# Fitting an antibody to adenosylcobinamide kinase

Charged side chains pose a problem for a binder: covering them displaces water, and that cost must be repaid through salt bridges, hydrogen bonds or close nonpolar contact. This site on adenosylcobinamide kinase from Bacillaceae mixed arginines, glutamates and glutamines with hydrophobic residues, so the antibody Fv facing it had to accommodate both kinds of chemistry. All structures and binding effects described here were computed, and none was tested experimentally.

Target sequence: METKSSIIFVTGGVRSGKSSLAERLAIKYAQDERAELHYIATAVITDAEMEERIIRHQQNREAQKVKWNSYEKPVDIGELAAVFTKKDVVLLDCLTVLVNNELFFQDKQQEGIEGKLKKDLVELSRSCRYLILVSNEVTYEPSLDPDVQKYCRILNRLHHFLVQHAHEAYLVENGIAQRKKGG

Starting antibody: VH: EVQLLESGGGVVQPGGSLRLSCAASGFLLSVDYMNWVRQAPGRGLEWVSAIDAVIGSTYYADSVKGRFTISRDNSKNTLYLQMNSLRAEDTAVYYCAKMHFIQIGSLEIWIMLYWGQGTLVTVSS VL: DIVMTQSPLSLPVTPGEPASISCRSSQSLLYSNGYNFLDWYLQKPGQSPQLLIYLASNRFSGVPDRFSGSGSGTDFTLKISRVEAEDVGVYYCMQSFRLPYTFGQGTRLEIK

Predicted complex (target, then binder):
Amino acid sequence: METKSSIIFVTGGVRSGKSSLAERLAIKYAQDERAELHYIATAVITDAEMEERIIRHQQNREAQKVKWNSYEKPVDIGELAAVFTKKDVVLLDCLTVLVNNELFFQDKQQEGIEGKLKKDLVELSRSCRYLILVSNEVTYEPSLDPDVQKYCRILNRLHHFLVQHAHEAYLVENGIAQRKKGG
Amino acid sequence: EVQLLESGGGVVQPGGSLRLSCAASGFLLSVDYMNWVRQAPGRGLEWVSAIDAVIGSTYYADSVKGRFTISRDNSKNTLYLQMNSLRAEDTAVYYCAKMHFIQIGSLEIWIMLYWGQGTLVTVSS
Amino acid sequence: DIVMTQSPLSLPVTPGEPASISCRSSQSLLYSNGYNFLDWYLQKPGQSPQLLIYLASNRFSGVPDRFSGSGSGTDFTLKISRVEAEDVGVYYCMQSFRLPYTFGQGTRLEIK
């Protein structure tokens, strides 16, 4: 028996409300599936970041009731695929940071990371019912720095890949969400 | 631009029913957090009901619990308040209101920012 | 439920003079991060409420700087440094700390 897997892509600017939307979508889907919630942080979860999440949950009774299984995974996110079950909901926050980590984590190791990230994301998506991906909106800014150019090119290509493969896609700007795909 | 437009108010006898509508534009209601707030003539504001349209959770003030039902139709981008077993004390202007995420420092929080113009419900014999 | 109590309920003011409105909550609105979940609204005659101040002291975009909010815990104040004719209306405090959201009774500001 095959189980369906879905990618939900949530992007937006800094300070847009995209993390709140992504968290609420994850809660909804976990309730629908009666499933575990998993949160993959692509950076160290600091005390300040934990406090921010608690505050967001204070204003939302459903968010206060939910237990998250949290993972700090700056690189190699595909290794977490074995942790999940096919009905689980996985929230990854944030793709922008993940690309930066993979590109610069192992000093000057910049080859093949686009292909690696696509493979890892596909493996994760197949390991759970819903993979919800949070990323920053890519703004085009001229730069002469080759590392910045490469980062932006990889991130843009990855965003195009995800929009093509996502079942739902949202853009969140200034607290206003727009559906770009799905529904 | 966010806009909210209530409709469906009117005069009804005690024990009667009405359904209020709130037509939303400029945002996607299906992924939002919406409220109904009422104001009796010459009186202050009273929160009535809320829905987290993503999760589907609904909340009610004790004064309306069991009589009022908040819902939405995502295809019409419209919020509803079904009001049953109406009483004289339910006479009020009813507003729909949208919560909004706003940033202060590193914190994102909910504020009740956008309000419709209101629709009057009068419950009288 | 958190009870919100405003004073005064009626506030006649001479144009150009300051005004002050008090709001007290039956429970602390101060969250562990130091923010107070208390908002101020103005309802002008014939209009729906509009946000003035959020989290006790932050002016919403476009609100004139003659409006300021202060206070913490259970006691809050909205101040208008110099009242103008356009400030006429009813002022409400509201707690967004927990459901049900609750409002003060309102303070009617009038020009005398």

Residues are numbered sequentially along each chain, without an antibody numbering scheme. Each design was built on, and compared with, the best design so far.

## The light-chain CDR3 edge

Light-chain R98Q had a favorable predicted effect on binding. Light-chain Arg98 had no steady partner on the target, and the glutamine only grazed target Arg61. Removing a positive charge near that arginine may have eased repulsion, since so faint a contact explained little by itself. The swap was carried forward.

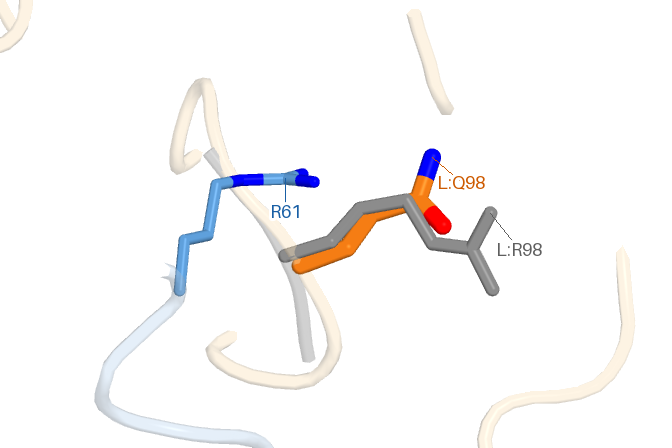
Light-chain R98Q is shown beside target Arg61, with the old side chain in gray, the new one in orange and the target in blue. Throughout, dashed lines are the polar contacts of just the one model drawn; the description keeps to bonds found in a majority of the models.

## Heavy-chain CDR3 and light-chain CDR1

The thing to know about heavy-chain F101W is that it greatly weakened the predicted interaction. Heavy-chain Phe101, in CDR3, had rested against target Gly17, Ser20 and Gly175, whereas the tryptophan design could not be placed reliably. Glycines let a ring lie close to the backbone, so the larger indole may have lacked room. Phenylalanine stayed.

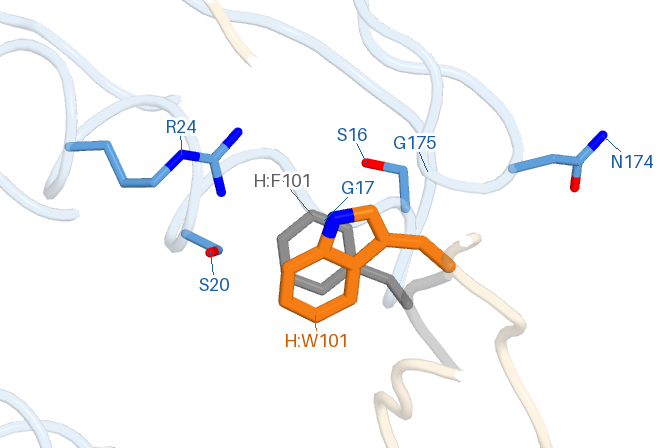
Heavy-chain F101W is shown with target Ser16, Gly17, Ser20, Arg24, Asn174 and Gly175.

The heavy-chain H100I design's modeled grip on the target was far looser than before. Heavy-chain His100 had only brushed target Asn174 and Gly175, and no dependable binding arrangement emerged with isoleucine. Those light contacts did not explain the loss, though histidine may have helped shape CDR3. The swap was dropped.

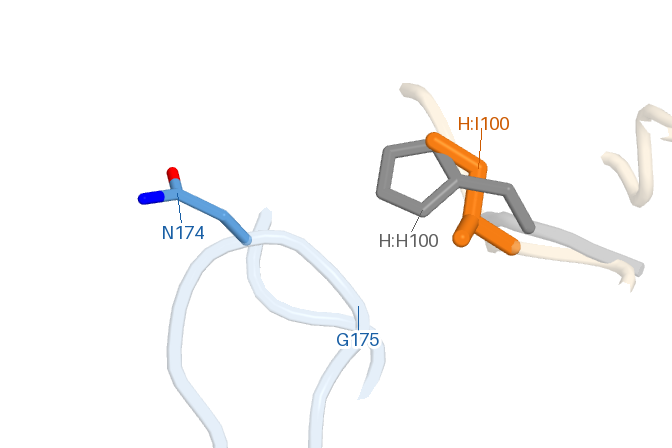
Heavy-chain H100I is shown near target Asn174 and Gly175.

The next design combined heavy-chain F101W with light-chain Y31D, and the computed verdict was strongly destabilizing for binding. Beyond replacing the phenylalanine that lay against the target's glycines, it removed a CDR1 tyrosine that leaned on target Ile55 and Gln58 and hydrogen-bonded to the latter. The new complex was too uncertain to interpret, and this design alone could not apportion the loss. The pair was set aside.

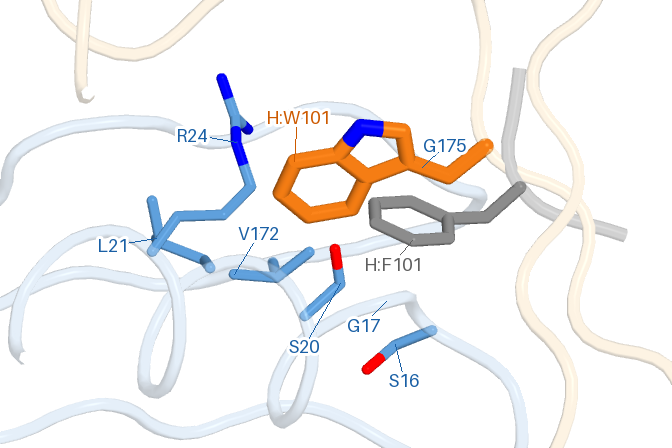
Heavy-chain F101W is shown with target residues including Gly17, Ser20, Leu21, Val172 and Gly175.

Light-chain Y31D alone had a strongly unfavorable predicted effect. The tyrosine's contacts with target Ile55 and Gln58 gave way to a complex with no trustworthy geometry. Short, charged aspartate cannot supply a ring's broad surface, which may have mattered in this particular antibody background. The best design so far still carried only light-chain R98Q.

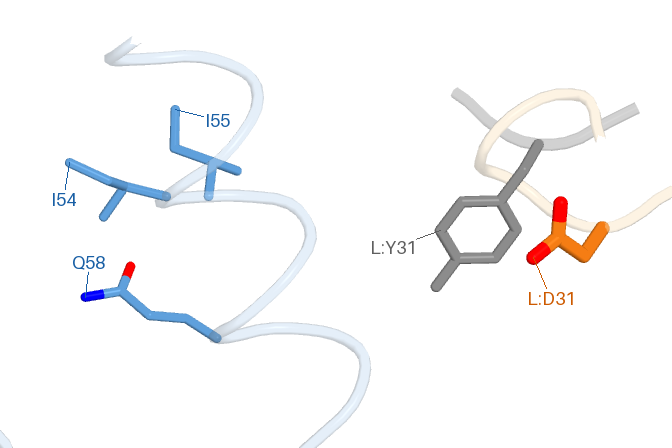
Light-chain Y31D is shown with target Ile54, Ile55 and Gln58.

## Around target Arg24 and Gln59

Heavy-chain V54L strengthened the predicted interaction. The CDR2 valine had sat against Arg24 and Leu25 on a target helix; leucine kept those partners and reached target Lys28 as well. Arginine and lysine have hydrocarbon stems beneath their charged tips, and leucine plausibly covered that nonpolar surface more fully.

Elsewhere, heavy-chain Ile55 shifted from target Arg24 to Lys28, heavy-chain Leu28 gained contact with target Tyr170, and light-chain Phe37 met target Gln59. Heavy-chain Asp32 lost a backbone hydrogen bond with target Arg24. This became the best design so far.

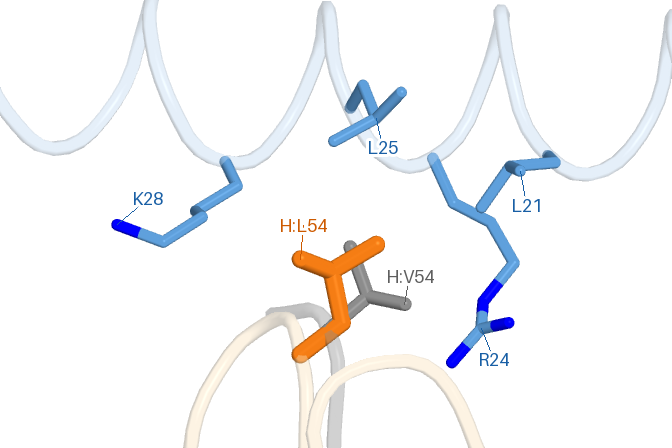
Heavy-chain V54L is shown with target Leu21, Arg24, Leu25 and Lys28.

With heavy-chain D32T and light-chain F37I together, the modeled grip was far looser than before. Both residues lay in CDR1 loops: the aspartate skimmed target Arg24, and the phenylalanine pressed against target Gln59. No reliable placement was found after the swaps. Losing a negative charge near arginine or a flat ring against glutamine could have hurt, but neither swap was tried alone, and neither was kept.

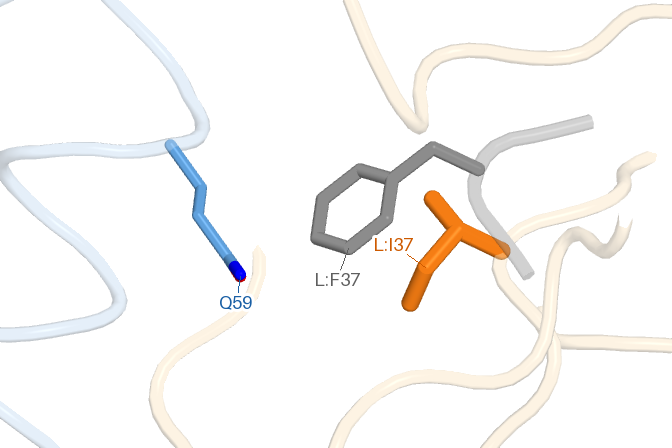
Light-chain F37I is shown beside target Gln59.

## Along heavy-chain CDR3

Heavy-chain F101W was tried again, now alongside heavy-chain Leu54, and the computed verdict was strongly destabilizing for binding. Phenylalanine had nestled against target Ser16, Gly17, Ser20 and Gly175, while tryptophan again left the complex unresolved. The repeat supported the inference of limited room, and the swap was discarded.

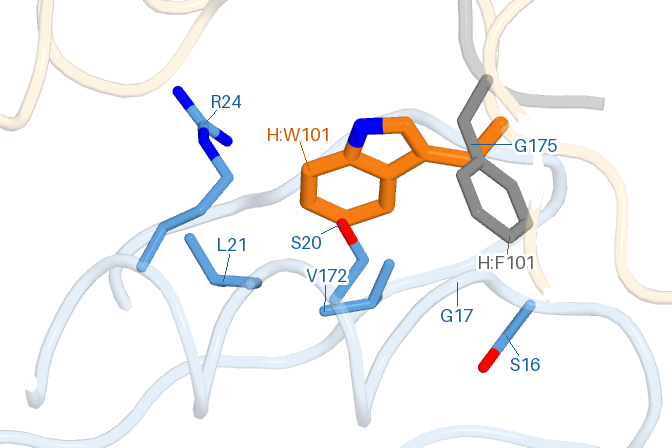
Heavy-chain F101W is shown with target Ser16, Gly17, Ser20, Leu21, Arg24, Val172 and Gly175.

Heavy-chain S106G had an unfavorable predicted effect. Serine had lain against target Glu52, which glycine scarcely reached, and heavy-chain Ile55 also lost contact with target Lys28. Glycine removes the side chain and frees the backbone, either of which might have unsettled the loop's fit. Serine was retained.

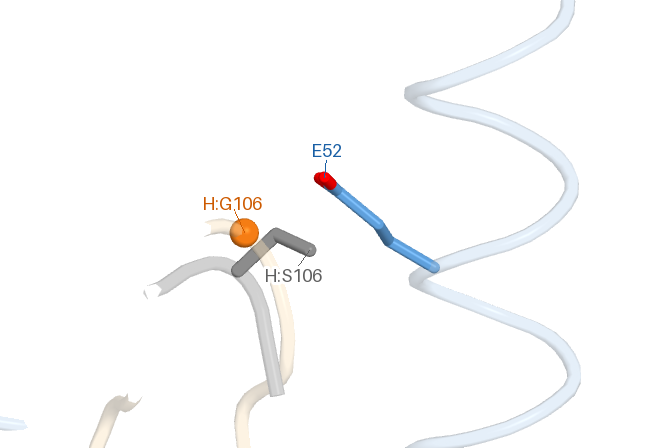
Heavy-chain S106G is shown beside target Glu52.

## The CDR1 loops and target Arg179

Heavy-chain S30D left the predicted interaction essentially alone. The CDR1 serine had hardly met Arg179, on a target strand, whereas aspartate formed a salt bridge with it. Such a pair may only repay the cost of taking water away from its charges. The swap was not carried forward.

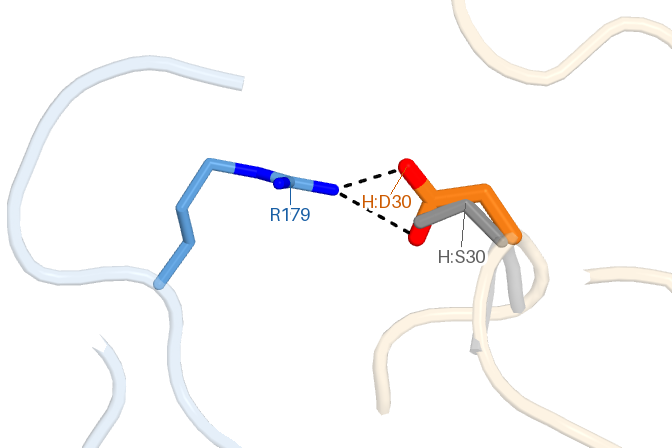
Heavy-chain S30D is shown beside target Arg179.

With heavy-chain S30E and light-chain Y31D together, the modeled grip was tighter than before. Glutamate turned serine's faint contact with target Arg179 into a salt bridge. The light-chain aspartate had no steady partner, giving up tyrosine's packing and hydrogen bond with target Gln58. Contacts also disappeared between heavy-chain Ile55 and target Lys28, heavy-chain Glu108 and target Arg56, and light-chain Phe37 and target Gln59.

Glutamate's extra reach may have allowed a better bridge than aspartate's. However, heavy-chain S30E was never isolated, and light-chain Y31D had been strongly unfavorable in an earlier background, so neither swap could be credited alone. Both entered the best design so far.

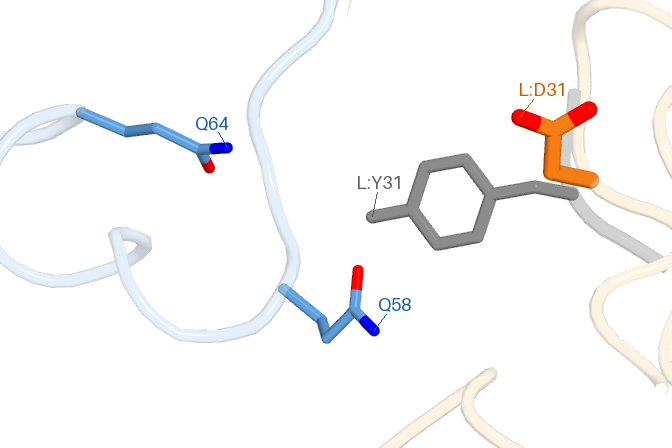
Light-chain Y31D is shown with target Gln58 and Gln64.

## Heavy-chain CDR2 against the helix

For heavy-chain L54I, the computed verdict was strongly destabilizing for binding. Isoleucine kept contact with target Arg24 and Lys28 but traded target Leu25 for Ile27. Target Arg24 also lost its hydrogen bond to heavy-chain Tyr33 and its salt bridge to heavy-chain Asp52. New contacts did not compensate: heavy-chain Ser106 met target Arg53, and both it and heavy-chain Glu108 formed backbone hydrogen bonds with target Ile55.

Isoleucine, like valine, branches next to the backbone, so leucine's more distant branch may have suited this helix better. Leucine stayed.

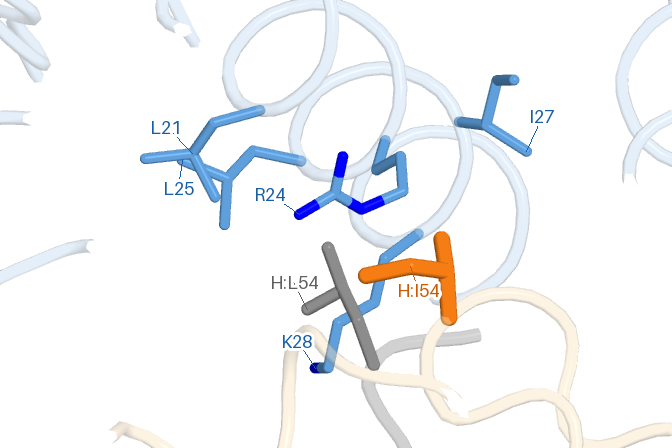
Heavy-chain L54I is shown with target Leu21, Arg24, Leu25, Ile27 and Lys28.

## The target stretch from Glu49 to Ile55

Light-chain N33H had a roughly neutral predicted effect. The CDR1 asparagine had rested on target Ile55, and histidine rested on target Ile54 instead. This looked like an even exchange of similar contacts, and asparagine was kept.

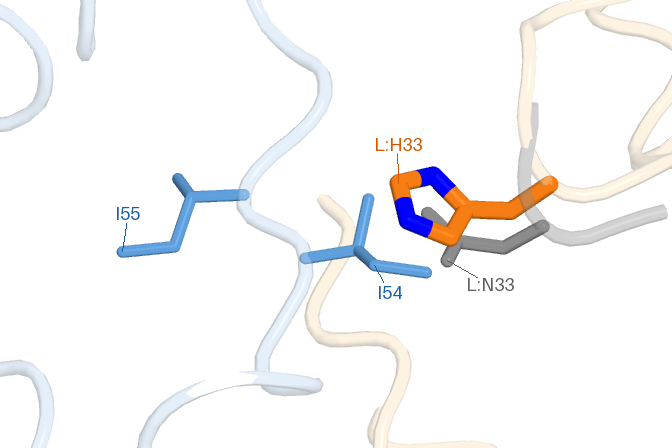
Light-chain N33H is shown with target Ile54 and Ile55.

Heavy-chain S106H left the predicted interaction much as it was. Serine had touched and hydrogen-bonded to target Glu52, while histidine lay against target Glu49. Unlike glycine, histidine offered a substitute contact, which may have offset the loss. The swap was not adopted.

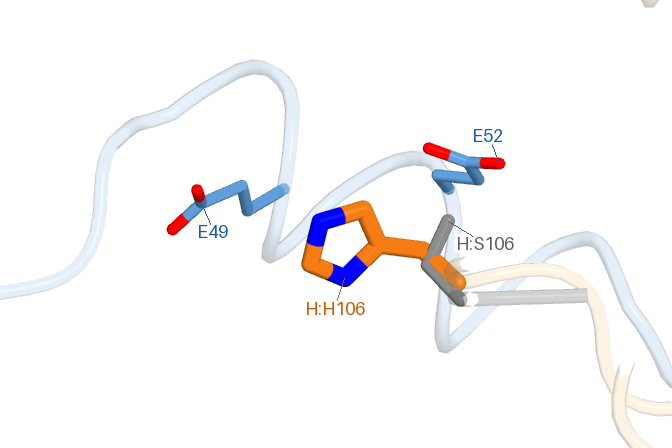
Heavy-chain S106H is shown with target Glu49 and Glu52.

## The interface as a whole

The best design overall carried heavy-chain S30E and V54L with light-chain Y31D and R98Q. Its predicted binding was far better than the starting antibody's, although the interface was modeled with only moderate confidence.

Final antibody: VH: EVQLLESGGGVVQPGGSLRLSCAASGFLLEVDYMNWVRQAPGRGLEWVSAIDALIGSTYYADSVKGRFTISRDNSKNTLYLQMNSLRAEDTAVYYCAKMHFIQIGSLEIWIMLYWGQGTLVTVSS VL: DIVMTQSPLSLPVTPGEPASISCRSSQSLLDSNGYNFLDWYLQKPGQSPQLLIYLASNRFSGVPDRFSGSGSGTDFTLKISRVEAEDVGVYYCMQSFQLPYTFGQGTRLEIK

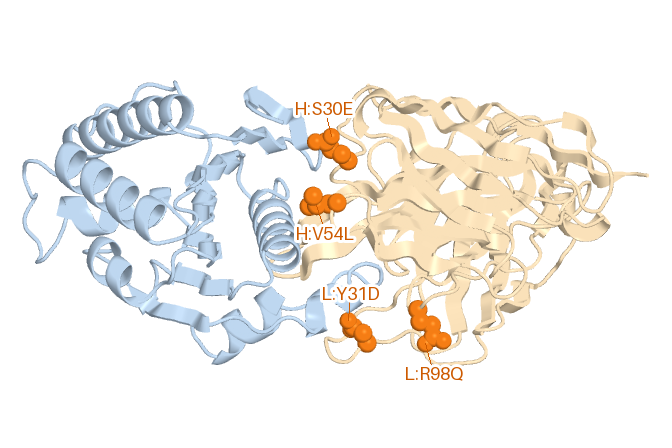
The final complex is shown with the target in pale blue, the antibody in pale orange and the side chains that differ from the start as orange spheres.

The predictions favored leucine at heavy-chain position 54, against target Arg24, Leu25 and Lys28, with heavy-chain Tyr33 and Asp52 serving as polar partners for that arginine. In heavy-chain CDR3, they favored Phe101 against the target's glycines and serines, His100 beside it, and a side chain at position 106 able to reach a target glutamate. They also favored neutral glutamine at light-chain position 98, and heavy-chain Glu30 facing target Arg179, the latter seen only together with light-chain Asp31.

They argued against tryptophan at heavy-chain position 101, isoleucine at heavy-chain positions 54 and 100, glycine at heavy-chain position 106, light-chain Y31D on its own, and heavy-chain D32T paired with light-chain F37I. Keeping a side chain aromatic or hydrophobic was not enough in these models: its size and branching also had to suit the surface it faced.